# A nanobody against a Strongyloididae globin

A glutamate sat in the middle of the site, between a largely hydrophobic patch and a polar edge bearing a lysine. The site belonged to a globin-domain protein from Strongyloididae, and the binder was a nanobody (VHH). All structures and binding effects here were computed, not measured.

Target: MNNSEIKKITRKSLEALKLDDETAVIPHGKDFYKFMFGNYPQLRVYFKGAENYTPDQVESSERFAKQGVRILLAMHLLATSYDDQPTFLAYTRETVNRHRIYKMPEDLWDAFFPLWLEFLQTKGVVTPEVKNAWTELGKTFTKEVHRHIKSF

Starting nanobody: QVQLVESGGGLVQPGGSLRLSCAASGRTFDVFAMNWVRQPPGKGLEWVSGIDDDGDETTYADSVEGRFTIIRDNDKKMVYLQMTSLKTEDTAVYYCAKGFKFGNLSIFNYEGQGTQVTVSS

In silico complex, binder last:
């Protein structure tokens, strides 16, 4: 699968998340963090102030309304830039830079796209083609994360 | 939420075979990667094998590769571990779990009681 095909397929899979609808996008963004905290509560330790949040507390949270939209936008930006690899990799490095203060385990970055795909599947849009496209994109992202962390 | 019930353990001689079952409940079983994890006597949890959501990709710990096969049936909401050429070192309580293993990081959600496998002469 070439970079233009990966861009097309991943962008199409995001249509269910309603990024261009200021009202409908918010529940989808919260759903990502509800999914994470409900299924993998050990990950909450990386969210200062929400270390014991239930999915219901995520649902009622203004913080996760805002953070949810931001993560969906980040996925859209990664998908949209995939056929412009210098831009995709620069955004990846900037994402790593913004997370340096949290001192996350390096291997935690490897878990993100598998988790993202599990979430995306709850929205009913994951075909083998979609899974393969996000998997390829995720490998490119994760490889650059590890390369960039090594340059610290 | 997904609830998990392991079964099929037992006493078996070295070189023997055994098939473990994991029955899942809940509407979203088929979105999760599934794993077998074991706890040998007096030791911590050790990842054994993993299978992705549709069963296309399987992974194995070096110690079990070639002897164990992980299988899933999403229609029946089942995960299986087919074990052959069993060794005394395989003696453990076996759990199924949703989650991931990446290098030294393990992200597993354990909800079952496990099933005991004992490999002994």
């Amino acid at each position: 699968m070439n970079n233009s095909e990966i861009k097309k397929i991943t962008r199409k899979s995001l249509e269910a998340l309603k990024l261009d609808d200021e009202t409908a996008v918010i529940p989808h963004g919260k759903d990502f963090y509800k999914f994470m905290f409900g299924n993998y509560p050990q990950l909450r330790v990386y969210f200062k102030g929400a270390e014991n949040y239930t999915p219901d507390q995520v649902e009622s949270s203004e913080r996760f309304a805002k953070q949810g939209v931001r993560i969906l936008l980040a996925m859209h930006l990664l998908a949209t830039s995939y056929d412009d690899q210098p831009t995709f990799l620069a955004y990846t490095r900037e994402t790593v830079n913004r997370h340096r203060i949290y001192k996350m385990p390096e291997d935690l970055w490897d878990a993100f796209f598998p988790l993202w795909l599990e979430f995306l599947q709850t929205k009913g849009v994951v075909t083998p083609e979609v899974k393969n496209a996000w998997t390829e994109l995720g490998k490119t992202f994760t490889k650059e994360v590890h390369r960039h962390i090594k340059s610290f | 939420q997904v609830q998990l019930v392991e079964s099929g353990g037992g006493l078996v001689q070295p070189g023997g075979s055994l098939r473990l079952s994991c029955a899942a409940s809940g509407r979203t079983f088929d979105v999760f990667a599934m794993n077998w994890v074991r706890q040998p006597p007096g030791k911590g949890l050790e990842w054994v094998s993993g299978i992705d959501d549709d069963g296309d990709e399987t992974t194995y710990a070096d110690s079990v590769e070639g002897r164990f096969t992980i299988i899933r049936d999403n229609d029946k909401k089942m995960v299986y571990l087919q074990m052959t050429s069993l060794k005394t070192e395989d003696t453990a309580v076996y759990y199924c779990a949703k989650g991931f293993k990446f290098g030294n990081l393990s992200i597993f959600n354990y909800e079952g009681q496990g099933t005991q496998v004992t490999v002994s002469s």

Numbering ran sequentially along each chain, without an antibody scheme. Each step made replacements in the template, meaning the best nanobody so far.

## The hydrophobic patch and its borders

Step 1 changed valine 31 to isoleucine; the valine had rested against target Gln121 and Thr122. Carrying this replacement, the binder was predicted to bind less well than the template. Ile31 kept only Gln121 and, despite gains elsewhere, binder Phe32 and Ala33 lost their contacts. The extra bulk probably displaced the loop.

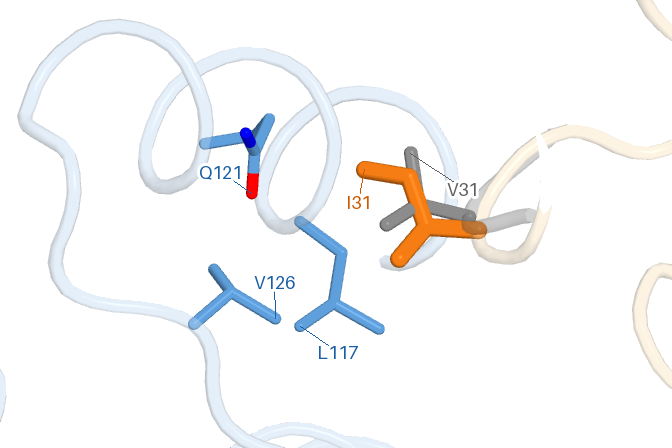
Valine 31 (gray) to isoleucine (orange) near target Leu117, Gln121 and Val126 (blue), with the old binder laid onto the new pose. In every panel, a dashed line is a polar contact in that particular model; the discussion ignores those that don't recur across predictions.

Step 2 changed isoleucine 107 to glutamine, at a contact with target Tyr40, Gln42 and Leu43. In this variant, predicted recognition was far poorer than in the template. No reliable complex emerged, suggesting that a polar amide suited this greasy surface badly.

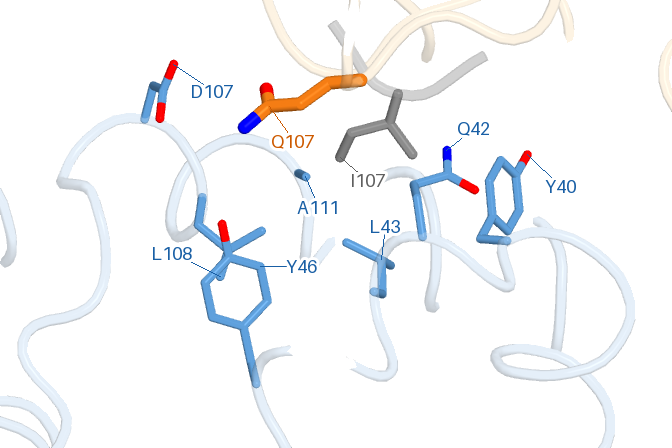
Isoleucine 107 to glutamine, with target residues including Tyr40, Gln42 and Leu43.

Step 3 changed phenylalanine 32 to arginine, and phenylalanines 100 and 108 to methionine. On the target, Phe32 had touched Phe35 and Asn39; Phe100 had covered Tyr40, Pro114, Leu115 and Glu118; and Phe108's backbone had hydrogen-bonded to Gln42. The result was modelled as a far looser binder than the template. Its placement was uncertain, and no single replacement could be blamed.

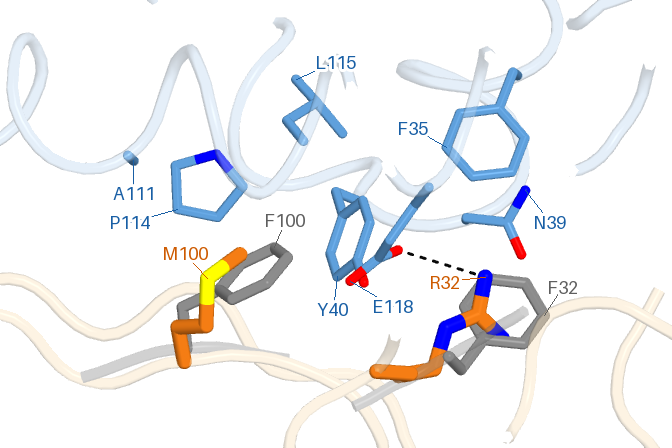
Phenylalanine 100 to methionine and phenylalanine 32 to arginine, near target Phe35, Tyr40, Pro114 and Glu118.

Step 4 changed phenylalanine 32 to tryptophan, aspartate 53 to valine and asparagine 109 to leucine. Phe32 had lain against target Phe35 and Asn39, Asp53 had bonded to target Gln121 and Lys131, and Asn109 to the backbone of target Asn39. In prediction, the variant looked like a far worse binder than the template. It found no dependable orientation, possibly through crowding or lost polar bonds.

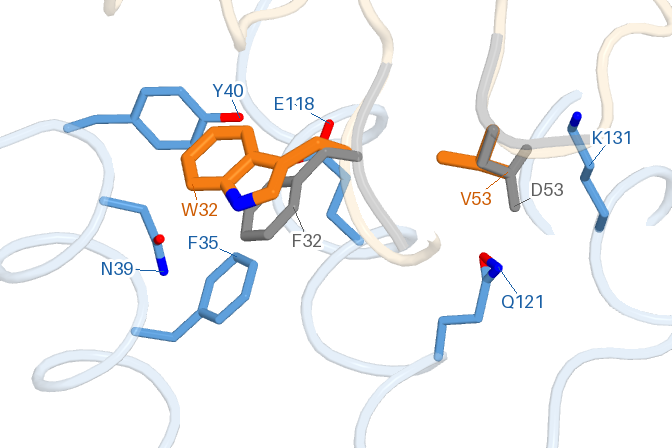
Phenylalanine 32 to tryptophan and aspartate 53 to valine, laid onto the earlier pose near target Phe35, Asn39, Gln121 and Lys131.

Step 5 changed aspartate 53 to proline and phenylalanine 102 to tyrosine. The aspartate had engaged target Gln121 and Lys131, and the ring target Asp110, Ala111 and Pro114. Carrying both, the binder improved in predicted binding and became the template. Tyr102 kept the same partners, while Pro53 made no lasting contact. Binder Asp54 now leaned on target Lys131 and binder Asp56 formed a salt bridge to it, so proline may have repositioned the acidic loop, though neither replacement was tested alone.

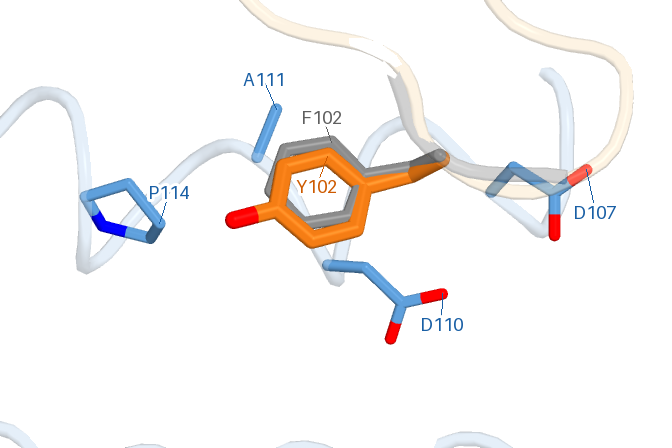
Phenylalanine 102 to tyrosine, with target Asp107, Asp110, Ala111 and Pro114.

## The loops facing target Pro114 and Glu118

Step 6 changed valine 31 to asparagine, phenylalanine 32 to leucine and phenylalanine 108 to histidine. The first two had together covered target Phe35, Asn39, Gln121 and Thr122, and the third had bonded to target Gln42. Computed recognition was far poorer than in the template. The complex could not be placed reliably; reduced hydrophobic surface was one possible cause.

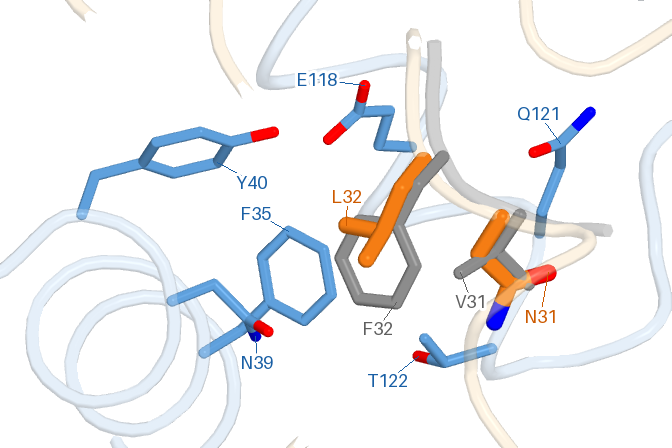
Valine 31 to asparagine and phenylalanine 32 to leucine, near target Phe35, Asn39, Gln121 and Thr122.

Step 7 changed tyrosine 102 to valine and glycine 103 to valine. The tyrosine had spanned target Asp110, Ala111 and Pro114, while the glycine had grazed target Asp107. The resulting binder was predicted to be looser than the template. Val103 settled against Asp107, but Val102 lost Pro114, probably lacking the ring's reach.

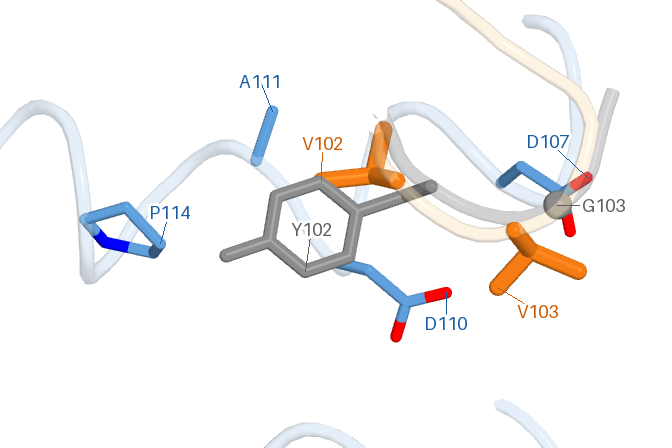
Tyrosine 102 and glycine 103 to valine, with target Asp107, Asp110, Ala111 and Pro114.

Step 8 changed phenylalanine 100 to tyrosine, where the ring had met target Tyr40, Pro114, Leu115 and Glu118. The modelled variant looked like a worse binder than the template. Tyr100 hydrogen-bonded to Glu118 but left Tyr40. Binder Phe32 moved from target Phe35 and Asn39 to Glu118, and binder Ala33 lost its backbone bond. Accommodating the hydroxyl apparently cost more than it returned in this setting.

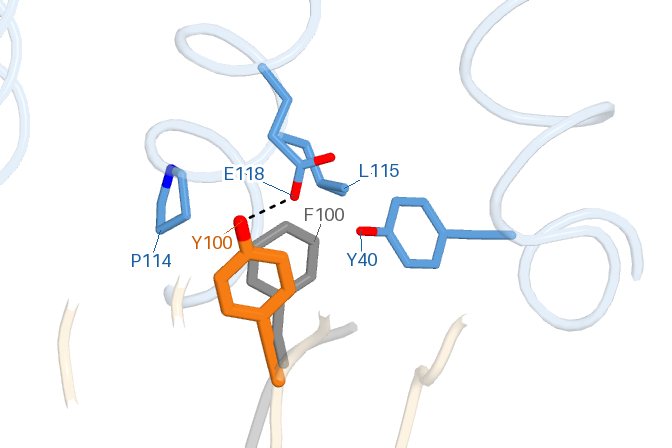
Phenylalanine 100 to tyrosine, with target Tyr40, Pro114, Leu115 and Glu118.

Step 9 changed aspartate 52 to asparagine, glycine 99 to isoleucine and glycine 103 to valine. The aspartate had paired with target Lys131, and the glycines had brushed target Tyr40 and Asp107, respectively. Carrying these, the binder was severely impaired in predicted binding relative to the template. No trustworthy arrangement appeared, perhaps because branched side chains restricted a loop that relied on glycine.

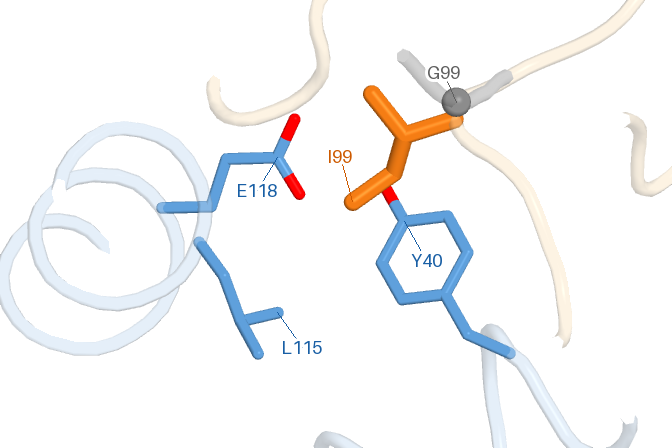
Glycine 99 to isoleucine, laid onto the earlier pose near target Tyr40, Leu115 and Glu118.

Step 10 changed phenylalanine 32 to lysine, tyrosine 102 to lysine and asparagine 109 to serine. Their respective target partners had been Phe35 and Asn39; Asp110, Ala111 and Pro114; and the Asn39 backbone. In this variant, expected recognition fell far below the template's. Ser109 kept its bond and Lys32 formed a salt bridge to target Glu118, but Phe32's contacts vanished and Lys102 retained only Asp110. Charge pairing seemingly could not repay the lost packing.

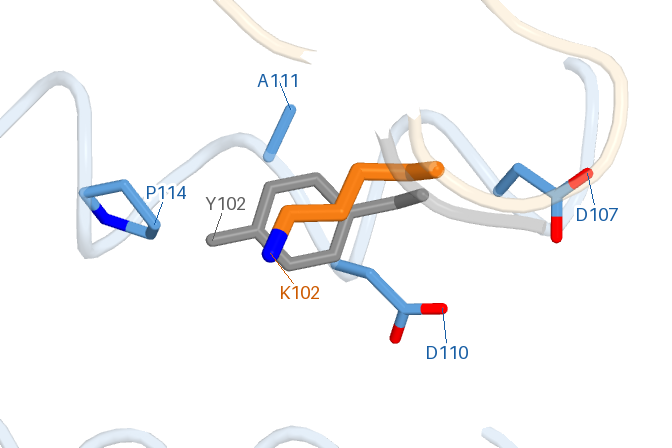
Tyrosine 102 to lysine, with target Asp107, Asp110, Ala111 and Pro114.

Step 11 changed phenylalanine 32 to valine, phenylalanine 100 to tyrosine and serine 106 to leucine. The rings had covered target Phe35, Asn39 and the patch around Pro114, while the serine had no stable partner. The result was computed to be a tighter binder and became the template. Val32 touched target Glu118, Tyr100 hydrogen-bonded to it, and Leu106 skimmed target Gln42. Binder Arg27 gained target Gln121 and Thr122, while binder Asp52 lost its salt bridge. Given step 8, the smaller residue 32 may have made room for tyrosine, although Leu106 could also have contributed.

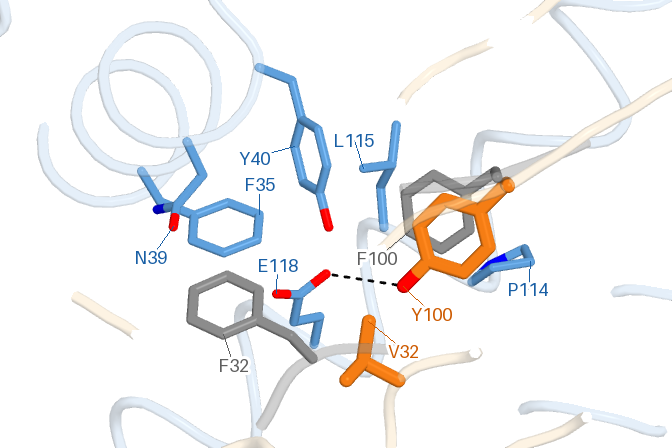
Phenylalanine 100 to tyrosine and phenylalanine 32 to valine, near target Phe35, Tyr40, Pro114 and Glu118.

Step 12 changed tyrosine 100 to methionine; the tyrosine had touched target Pro114 and Leu115 and bonded to Glu118. In prediction, this looked like a worse binder than the template. Met100 kept only Pro114, suggesting that a flexible chain could not substitute for the ring and its hydroxyl.

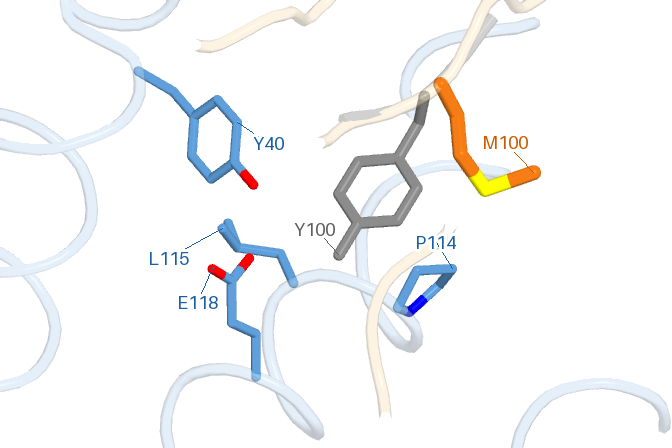
Tyrosine 100 to methionine, with target Tyr40, Pro114, Leu115 and Glu118.

## The rim at target Asp107, Gln42 and Lys131

Step 13 changed asparagine 104 to lysine, at a glancing contact with target Asp107. Carrying lysine, the binder was essentially unchanged in predicted binding, and the template stayed. The contact remained marginal, so the opposite charges probably never paired.

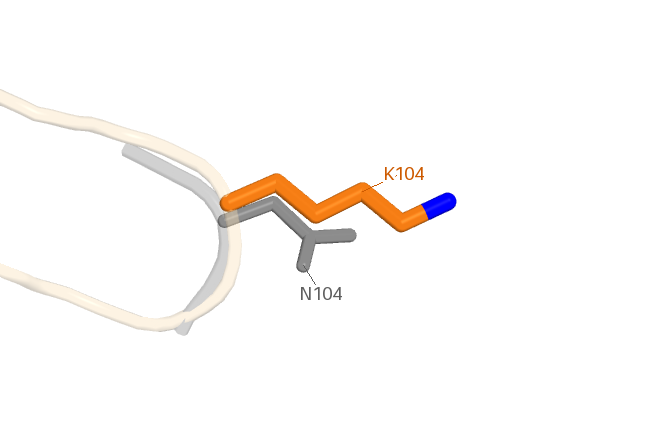
Asparagine 104 to lysine, with no target residue close enough to draw.

Step 14 changed phenylalanine 108 to leucine, where the backbone had hydrogen-bonded to target Gln42. In this variant, modelled recognition improved, and it became the template. Leu108 kept that bond, and binder Tyr100 gained one to the backbone of target Pro114. The smaller side chain may have let the loop settle.

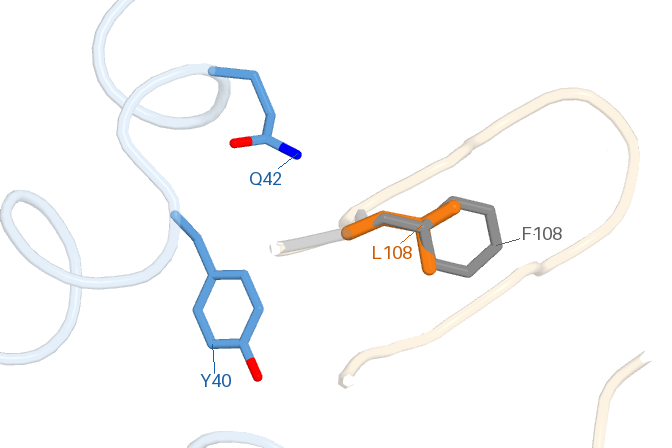
Phenylalanine 108 to leucine, with target Tyr40 and Gln42.

Step 15 changed aspartate 30 to alanine and leucine 108 to isoleucine. Their backbones had bonded to target Lys131 and Gln42, respectively. The resulting binder was predicted to be about as tight as the template, which was retained. Both bonds survived, presumably because neither used a binder side chain.

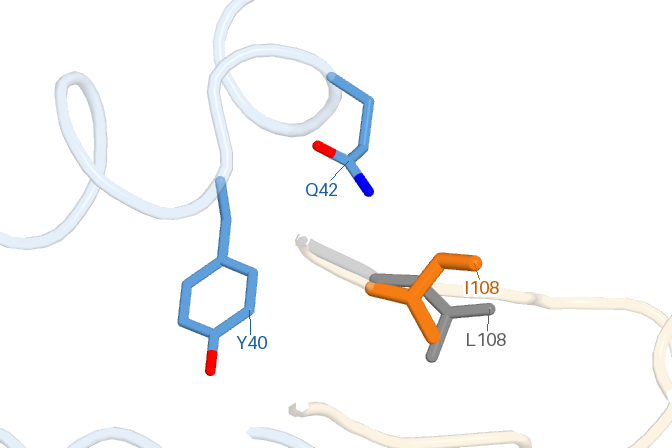
Leucine 108 to isoleucine, with target Tyr40 and Gln42.

Step 16 changed aspartate 30 to lysine and valine 31 to tyrosine. The aspartate's backbone had held target Lys131, and the valine had met target Gln121 and Val126. The computed variant looked like a far worse binder than the template. Tyr31 kept those partners, but Lys30 disengaged, and binder Arg27 and Thr28 lost target Thr122 and Glu118, respectively. Repulsion from Lys131 or bulk at position 31 may have shifted the loop.

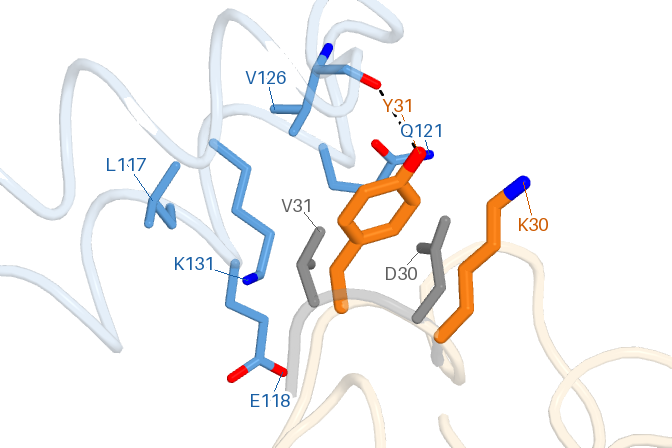
Valine 31 to tyrosine and aspartate 30 to lysine, near target Glu118, Gln121, Val126 and Lys131.

Step 17 changed aspartate 30 to glycine and aspartate 52 to asparagine. Only Asp30 had held a steady contact, through its backbone to target Lys131. Carrying both, the binder roughly matched the template in predicted binding and was not adopted. Gly30 kept the bond and Asn52 stayed unengaged, suggesting that both charges were dispensable by then.

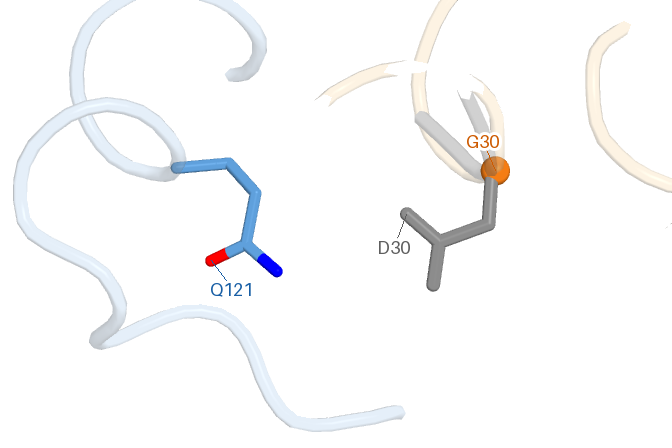
Aspartate 30 to glycine, with target Gln121.

## The whole interface

The best design came from step 14 and carried Val32, Pro53, Tyr100, Tyr102, Leu106 and Leu108. It was predicted to bind far better than the start, with a confidently modelled interface.

Final nanobody: QVQLVESGGGLVQPGGSLRLSCAASGRTFDVVAMNWVRQPPGKGLEWVSGIDPDGDETTYADSVEGRFTIIRDNDKKMVYLQMTSLKTEDTAVYYCAKGYKYGNLLILNYEGQGTQVTVSS

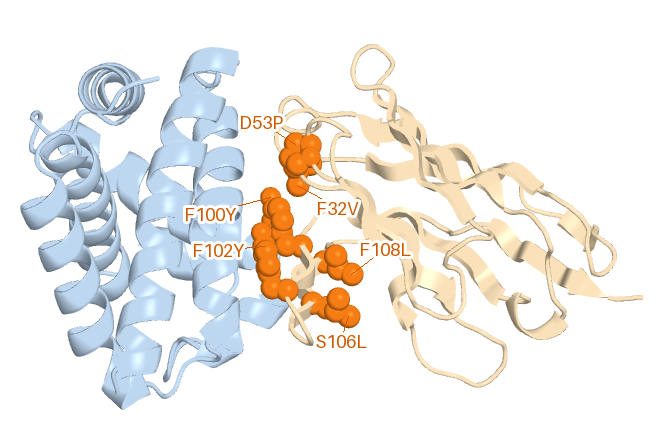
The final complex, with the target pale blue, the binder pale orange and side chains that differ from the start as orange spheres.

The predictions favored aromatic rings at binder positions 100 and 102, along the target helix from Asp110 to Glu118, and hydrophobic Ile107 against target Tyr40 and Leu43. Tyr100, bonded to target Glu118, was preferred over phenylalanine only in company with Val32 and Leu106. Around this core, the favored binder had compact Val31, leucine or isoleucine at 108, Lys98 and Asn109 bonded to target Asn39, Arg27 at target Thr122, and acidic Asp54 facing target Lys131.

Binder position 30 tolerated small residues, and 104 tolerated lysine. The predictions argued against a polar residue at 107, extra bulk at 31 and loss of the ring at 100. Less certainly, since these came in combinations, they also disfavored losing the ring at 102, positive charge at 30 or 32, and branched residues in place of glycines 99 and 103.